The target is a START domain-containing protein from Gammaproteobacteria.

Target sequence: MRKSLKLLALPLCLLFATSSAQAAKDDDLDELQTKLTNQWTMVKNDQRHNLKTFAKQEDGKRFRSFKVEATLDGDMASFVRMITDFESYKKWSWQVLESKLLKKVSPTEYFFYVTHDAPYGVPDRDIILRMVIEPQSANRPFLTVRFNAVPDYAPERPPYVRMLAEDMSAKITPLPNGKLHVINEGYVDPGGAMPSWSINFVQRNAPYSTLLGMSRRLKQDDLINSQAPLPFAVYNADNLP

Starting binder sequence: MRLTEEEVRKRLDEFLAVAPSLSYEEYREAFSRMYFILFGYFIRIAPEEGKFSGEELRMYREFEKAFQENLFRFAFE

Computed backbone of the complex, before any changes:
């Protein structure tokens, strides 16, 4: 049986947290065992790649929240085409087995379904996501995407474990010279009987791998040269309204 | 699969040795396989919340370093 060989990927919209408060010190693994406060603590500052990550632990949540800030090569049209190509998330989001659209409510609101591999001895996960996009406008040069788990939208599908929560947002701002500034924040509850350390341990690097996968996807010619219709107007830095 | 700590360490060392020579697609596959071995082991020996030490942290540190170095190579050149 080809059991899941991948748990590293969190759901598609997750992205990109590692932990370390390296504002001061070299030991970036203390974070794995230290309780964080409800304030963002910088986890990683990779200046070579213009990448920063943050984590916090909010009261009442079992797991840490994360924030990732990075600069990527890409344009807004490619980004929007990437996130709305619901059948192709495995091309950039690690550990996605399948993904598919369930319902298009509007050009800016969708429901879709994702399955993820899990480690040996852990059941694979599935998640149902509502995606809401706030397009750019004259007063908002950036685009915002929000993802929320809606676990009751469709019946459970054994043997998958239905993921219980995801609250994710990304703010995408076009920059000069074909670059995008990305701020991604989120929280995930993968469901099942998993201790919080295991999820925090996994999430330290899984969202990071998805950010780097996104970076590679946005540079691929089939996406850059895509003629797929855009669901709404998008603008790069040189043509903001 | 119920690997001992010694067997997990051996698999990790083999992965670390080969990873720099892999193509991106080979790396994604090898990384995912190693990740599932390592994380599956950690879940199986699951210490109390927030308590890991010793060899588990060393294995994770080595794995994470290799992950970040190789993925950056593929993402940024």
């Amino acid at each position: 049986m080809r059991k899941s060989l991948k748990l590293l990927a969190l759901p598609l919209c997750l992205l990109f947290a590692t932990s370390s408060a390296q504002a001061a010190k070299d030991d970036d693994l203390d974070e794995l065992q230290t309780k964080l406060t409800n304030q963002w603590t910088m986890v990683k500052n990779d200046q070579r790649h213009n990448l920063k990550t943050f984590a916090k632990q909010e009261d009442g949540k079992r797991f840490r929240s994360f924030k990732v800030e990075a600069t990527l090569d890409g344009d807004m049209a490619s980004f929007v085409r990437m996130i709305t190509d619901f059948e192709s998330y495995k091309k950039w989001s690690w550990q996605v087995l399948e993904s598919k659209l369930l319902k298009k409510v509007s050009p800016t609101e969708y429901f879709f379904y994702v399955t993820h591999d899990a480690p040996y001895g852990v059941p694979d996960r599935d998640i149902i996501l509502r995606m809401v996009i706030e397009p750019q406008s004259a007063n908002r040069p950036f685009l915002t995407v929000r993802f929320n788990a809606v676990p009751d939208y469709a019946p459970e599908r054994p043997p998958y474990v239905r993921m219980l929560a995801e609250d994710m947002s990304a703010k995408i701002t076009p920059l000069p010279n074909g670059k995008l500034h990305v701020i991604n924040e989120g929280y995930v509850d993968p469901g099942g009987a998993m201790p919080s350390w295991s999820i925090n341990f996994v999430q330290r690097n899984a969202p990071y791998s998805t950010l780097l996968g996104m970076s590679r996807r946005l540079k691929q010619d089939d996406l850059i040269n895509s003629q797929a219709p855009l669901p709404f107007a998008v603008y790069n830095a040189d043509n903001l309204p | 699969m119920r690997l001992t700590e010694e067997e997990v360490r051996k698999r990790l060392d083999e992965f670390l040795a080969v990873a720099p020579s892999l193509s991106y697609e080979e790396y994604r596959e090898a990384f995912s396989r190693m990740y599932f071995i390592l994380f599956g082991y950690f879940i199986r020996i699951a210490p109390e919340e927030g308590k890991f030490s010793g060899e588990e942290l060393r294995m994770y540190r080595e794995f994470e370093k290799a992950f970040q170095e190789n993925l950056f190579r593929f993402a940024f050149e």

All structures and effects described here come from comparing computed predictions, and none has been measured.

The first step is F42H, in the binder's second helix, where Phe42 rests against target Trp197 and Phe201. Introduced into this binder, the swap is predicted to be neutral for binding. His42 loses Phe201 but hydrogen-bonds to Trp197, perhaps an even trade. The starting design remains the parent, the best variant so far, on which each step is built.

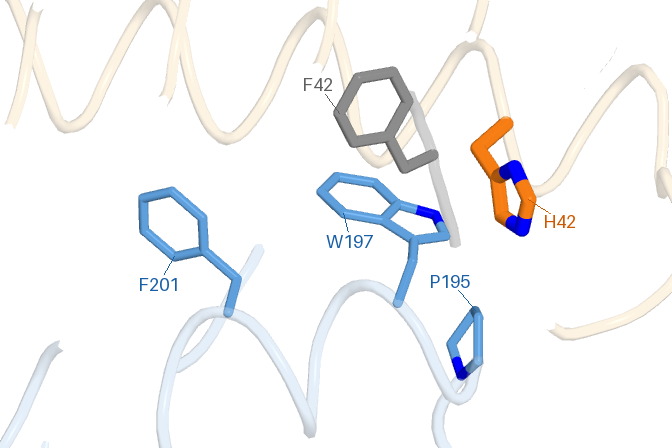
F42H beside target Trp197 and Phe201, with the old side chain in gray, the new one in orange and target residues in blue. These views use one predicted model apiece and draw its polar contacts as dashes; a bond that most other predictions lack is treated as absent in the text.

S32Q/F52W/L71K/A75W replaces Ser32, which touches target Lys6, Phe52, which lies on target Trp197, and Leu71 and Ala75, both against target Leu212. These swaps probably leave the binder attached less tightly, according to the prediction. No reliable arrangement of the complex emerges. Charge and bulk near Leu212 may be unwelcome, but no single swap can be blamed.

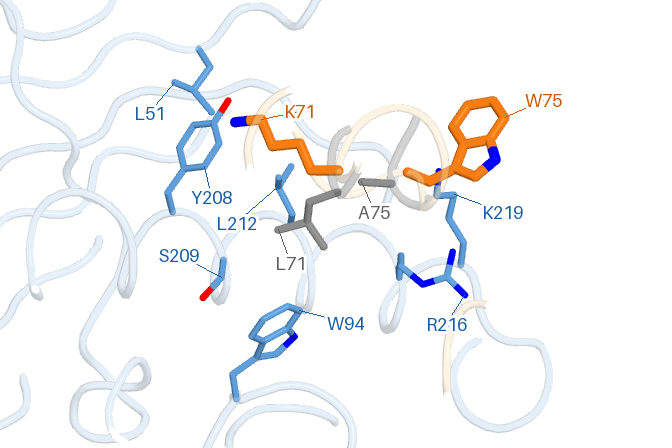
A75W and L71K laid onto the parent's pose, near target Tyr208, Leu212 and Arg216.

R28T removes a second-helix arginine that hydrogen-bonds to the backbone of target Lys90. If it is made, the binder is expected to bind about equally well. The binder shifts and Thr28 meets target Leu7, so the arginine's bond seems dispensable here. The parent stays.

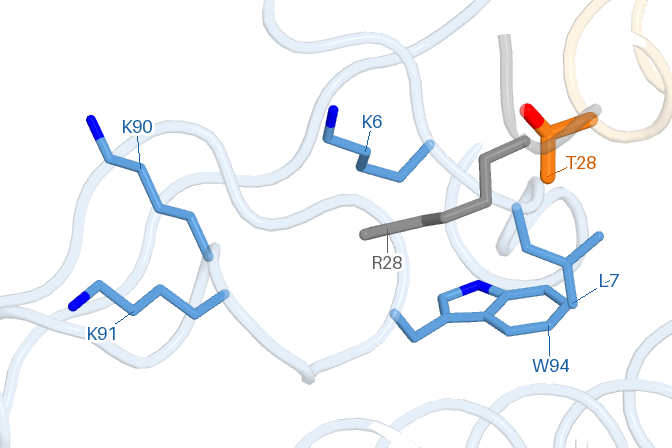
R28T with target Leu7, Lys90 and Trp94.

In the third helix, F74L alters a residue whose backbone hydrogen-bonds to target Arg216. In this binder it is a neutral change for predicted binding and is not kept. The pose moves, and Leu74 only grazes target Leu212 and Arg216, suggesting that the ring contributes little.

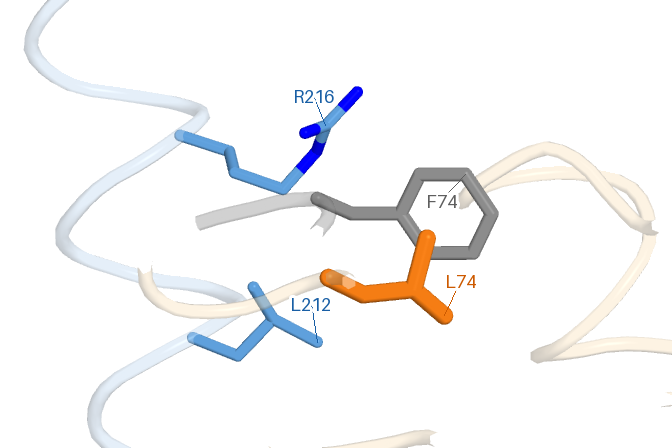
F74L with target Leu212 and Arg216.

E29I/I37K/L57I/F74Y changes peripheral positions. Glu29 has no steady partner, Ile37 brushes target Tyr120, Leu57 brushes target Leu29 and Leu32, and Phe74 makes its backbone bond. The likely result, as computed, is a binder that holds the target less tightly. The variant cannot be placed with confidence, so contacts offer no explanation.

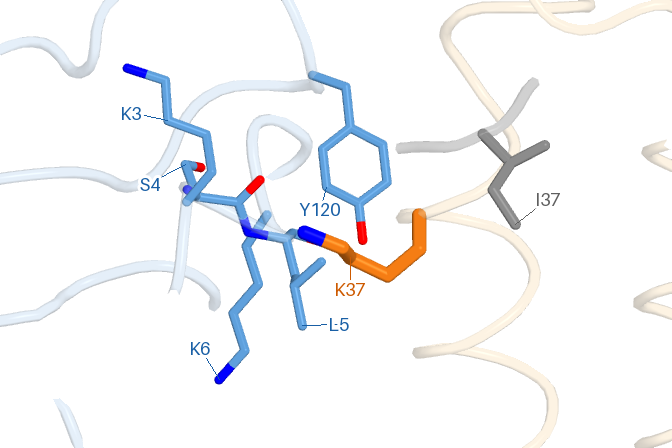
I37K laid onto the parent's pose, near target Lys3, Lys6 and Tyr120.

In F36K/P47F/F74L, the outgoing Phe36 lies against target Leu5, Lys6, Gln95 and the loop from Asp117 to Pro119, while the backbones of Pro47 and Phe74 bond to target Trp197 and Arg216, respectively. With these swaps made, the binder is predicted to bind far better, and the variant becomes the parent. In a shifted pose, Lys36 runs along that loop, forming a salt bridge with Asp117 and a backbone-to-backbone hydrogen bond with Tyr120. Binder Arg28 and Ser32 gain bonds to the target's Ser93 backbone and Gln95. Phe47 hardly reaches the target, and Leu74, neutral alone, keeps the backbone bond. Lysine, with a long nonpolar stem and a charged tip, is the plausible main contributor, although it is never tested alone.

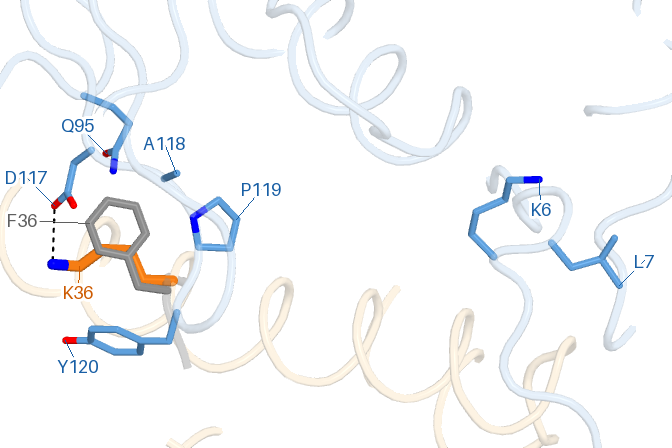
F36K with target Asp117, Ala118, Pro119 and Tyr120.

E25L/R28T/F52Y/Y60I follows. Glu25 skims target Gln220, Arg28 bonds to the target backbone at Lys90 and Ser93, Phe52 covers target Trp197, and Tyr60 lies on target Phe201 while bonding to Arg204. Introduced together, the swaps are a predicted setback for binding. Tyr52 adds a hydrogen bond to Trp197, but Leu25 and Thr28 have no steady partners and Ile60 scarcely meets the target. The lost contacts may outweigh the gain.

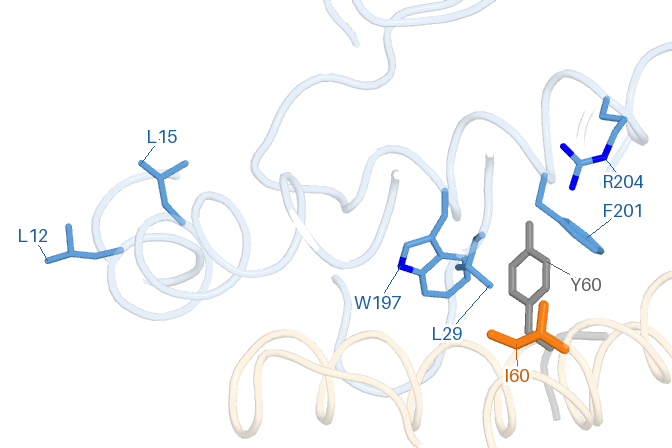
Y60I with target Leu29, Phe201 and Arg204.

R28V/I37A/E48Y removes the same arginine, along with Ile37, now against target Tyr120, and Glu48, which has no stable contact. The modelled binder probably grips the target far less tightly. Val28 reaches target Trp94, but Ala37 and Tyr48 engage nothing, and binder Ser32 loses target Gln95 as the pose moves. A looser hold on both target loops could account for this.

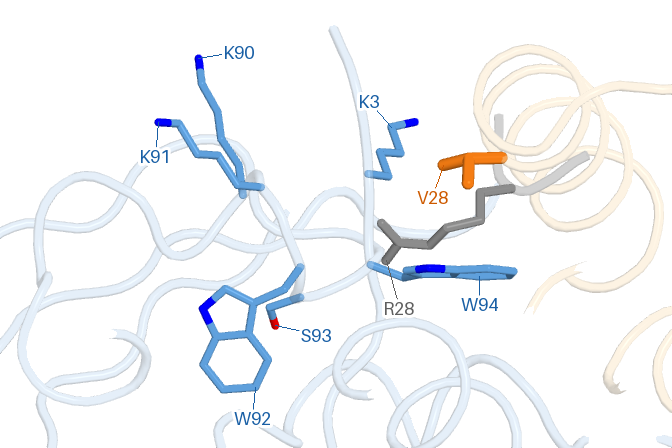
R28V with target Lys90, Ser93 and Trp94.

Y35V shortens a second-helix residue lying among target Trp94, Pro119 and Phe201. If it is made, the binder should bind about as well, by prediction, so the parent is unchanged. Val35 only brushes Pro119, but binder Tyr24 and Tyr27 settle against Trp94, which may compensate.

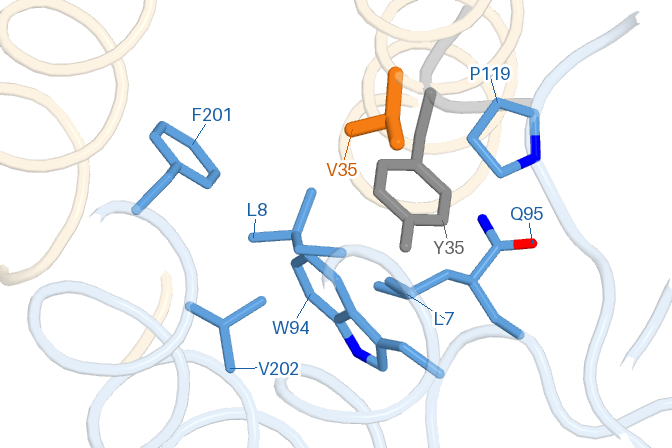
Y35V with target Trp94, Pro119 and Phe201.

R33W/R61P/F63P/E64M mostly concerns the third helix. Arg33 and Arg61 make little or no contact, whereas Phe63 and Glu64 touch target Phe201, and Glu64 also pairs with target Arg204 and bonds to Asn205. In this binder, the set is a large setback for computed binding, and no dependable pose results. Prolines probably disrupt the helix, and methionine cannot form the salt bridge, but these effects are not separated.

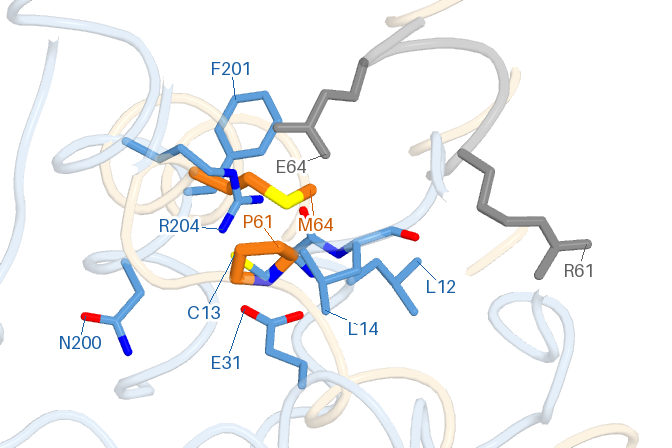
E64M and R61P laid onto the parent's pose, near target Glu31, Phe201 and Arg204.

F72D replaces a third-helix ring lying against target Asp46, Arg48 and His49. The swap probably leaves the binder bound more tightly, the prediction indicates, and it is carried forward. Asp72 forms a salt bridge with target Lys44 and a hydrogen bond with Tyr208. A carboxylate appears to suit this polar, largely basic patch, despite the like charge of Asp46 nearby.

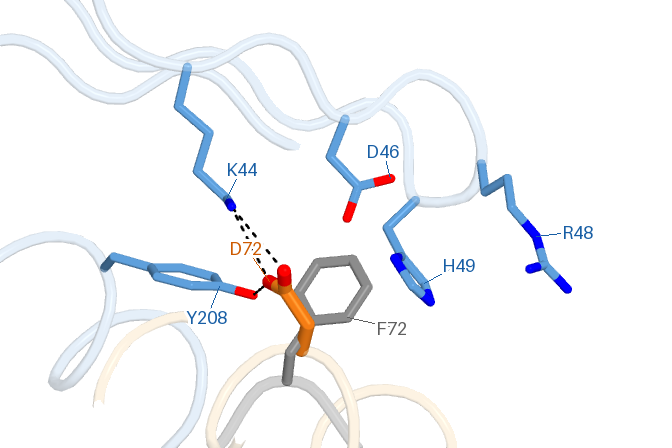
F72D with target Lys44, Asp46, Arg48 and Tyr208.

R33E reverses the charge of a second-helix residue that only skims target Tyr120. Once it is made, the binder is expected to bind better, and this variant becomes the parent. Glu33 lies against Tyr120 and hydrogen-bonds to it, plausibly because a carboxylate readily accepts a bond from a tyrosine hydroxyl.

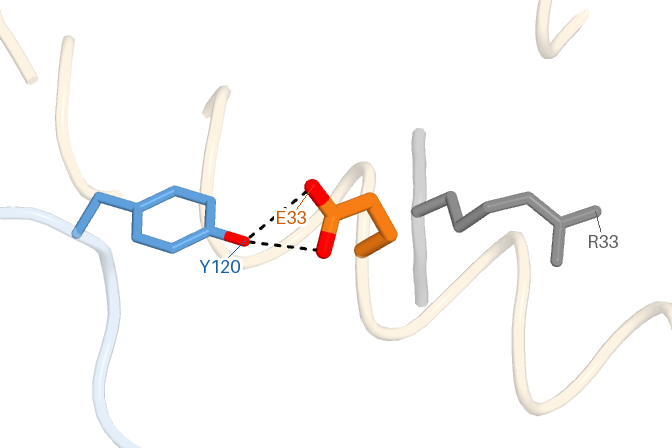
R33E with target Tyr120.

V18I/R28W/F52L/F67H alters Val18, which is outside the interface, Arg28 on the target's Lys90 to Trp94 stretch, Phe52 on target Trp197, and Phe67 among target Trp94, Tyr208, Ser209 and Leu212. Brought into this binder, the set is neutral for predicted binding and is not retained. Trp28 lies on Trp94 and Ser209, His67 bonds to Ser209, and Leu52 stays on Trp197. The tryptophan may supply some of the packing lost with Phe67.

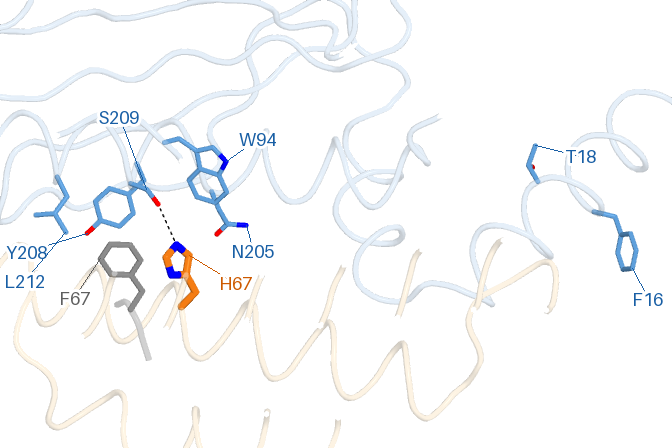
F67H with target Trp94, Asn205 and Ser209.

Y35M/Y60F/R61Y replaces Tyr35 on target Pro119, Tyr60, which touches target Phe201 and bonds to its backbone, and Arg61, which bonds to the backbone of target Asp26. As modelled, the swaps probably weaken the binder's hold. Met35 moves to Phe201, Phe60 finds nonpolar partners including target Leu32 and Trp197, and Tyr61 makes little contact. The added packing may not repay the lost hydrogen bonds.

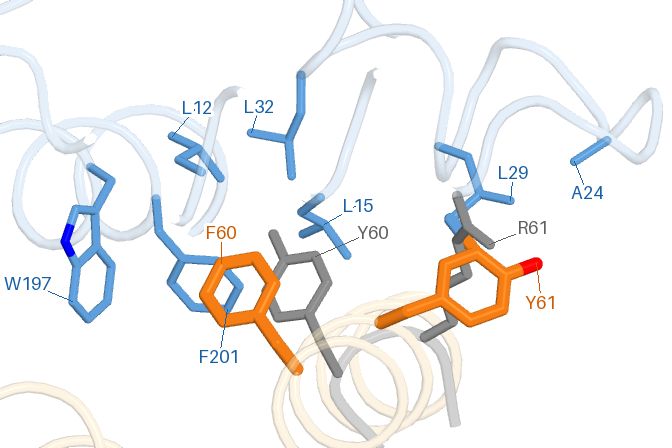
Y60F and R61Y with target Ala24, Leu32, Trp197 and Phe201.

F52L by itself changes the binder loop residue resting on target Trp197. If it is made, the binder is predicted to bind about equally well, and the parent stands. Leu52 keeps Trp197 and also reaches target Leu29, so an aromatic ring seems unnecessary here.

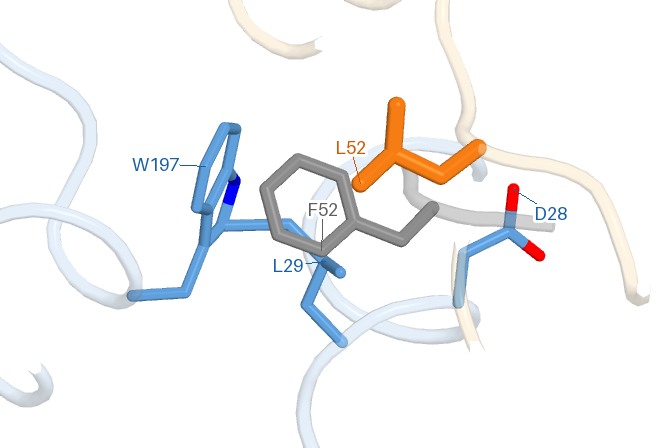
F52L with target Leu29 and Trp197.

E33D/G40N/F67Y shortens Glu33, the partner of target Tyr120, enlarges Gly40 beside target Pro119 and Tyr120, and adds a hydroxyl to Phe67, between target Trp94 and Leu212. Introduced here, the swaps are a large predicted setback. Asn40 and Tyr67 bond to the target backbone, but Asp33 hardly reaches Tyr120, binder Lys36 loses its backbone bond to that residue, and Tyr67 leaves Trp94 and Leu212. The new bonds seem to come at the expense of a better fit.

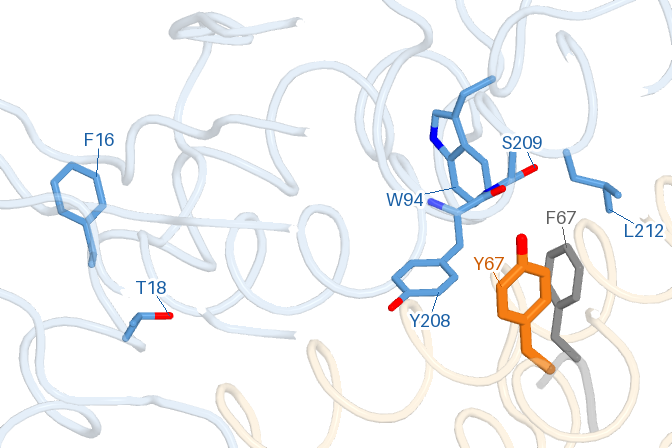
F67Y with target Trp94, Tyr208, Ser209 and Leu212.

Y35F/F52L/Q68L changes Tyr35 on target Pro119, Phe52 on target Trp197, and Gln68, which grazes target Ser19 and Ser20. The computed outcome is that the binder probably binds far less tightly. The pose shifts, with Phe35 on target Phe201, Leu52 still on Trp197 and Leu68 just reaching target Asn205. Since F52L alone is neutral, the other swaps or their combination are implicated, though the contacts do not explain so large a loss.

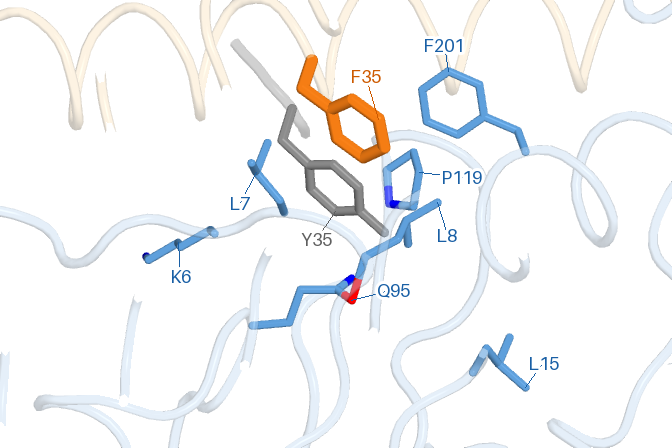
Y35F with target Gln95, Pro119 and Phe201.

In F42L/K51R/F52L/F76R, Phe42 has no steady partner in this parent, Lys51 brushes target Trp197, Phe52 lies on it, and Phe76 skims target Arg216 and Lys219. If these swaps are made, the binder is expected to bind better, and all are kept. Leu42 and Leu52 both meet Trp197, joined by binder Tyr60, which also bonds to target Arg204. Arg51 has no lasting contact, and Arg76 rests on target His49, close to the like charge of Arg48. Closer packing around Trp197 is a reasonable explanation, although no swap can be credited individually.

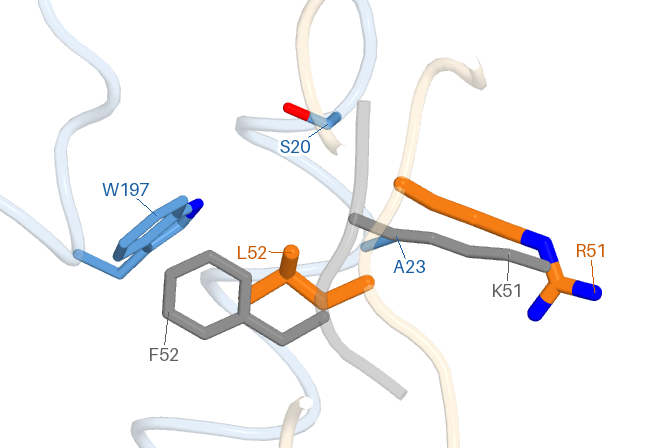
F52L and K51R with target Ser20, Ala23 and Trp197.

The best design of the series carries R33E/F36K/F42L/P47F/K51R/F52L/F72D/F74L/F76R. It is predicted to bind far better than the start, and its interface is modelled with confidence.

Final binder sequence: MRLTEEEVRKRLDEFLAVAPSLSYEEYREAFSEMYKILFGYLIRIAFEEGRLSGEELRMYREFEKAFQENLDRLARE

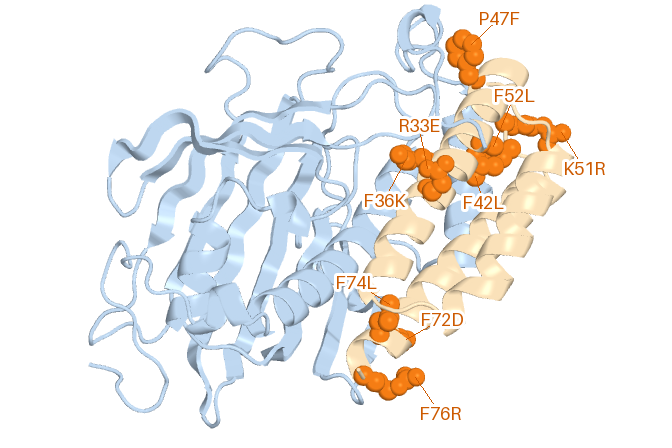
The whole final complex, with the target in pale blue, the binder in pale orange and side chains that differ from the start as orange spheres.

The predictions favor a nonpolar core bordered by well-matched polar contacts. In that core, binder Phe39, Leu42, Ile43, Leu52, Tyr60 and Phe63 cover target Trp197 and Phe201, Phe31 and Phe67 meet target Trp94, and Leu71 lies on target Tyr208. Around it, they favor lysine at binder position 36 for target Asp117, glutamate at 33 for target Tyr120, and aspartate at 72 for the patch around target Lys44, with the two acids supported by single swaps. The best design also keeps Tyr60 and Glu64 bonded to target Arg204.

Binder positions 28, 35, 42, 52 and 74 each tolerate a smaller side chain in the parent tested. The evidence on what to avoid comes from combined swaps and is therefore less certain, but the predictions disfavor variants that put prolines in the third helix, add charge or bulk at 71 and 75, shorten 33 or 37, place tyrosine at 67, or remove the hydrogen-bonding groups at 60, 64 and 68.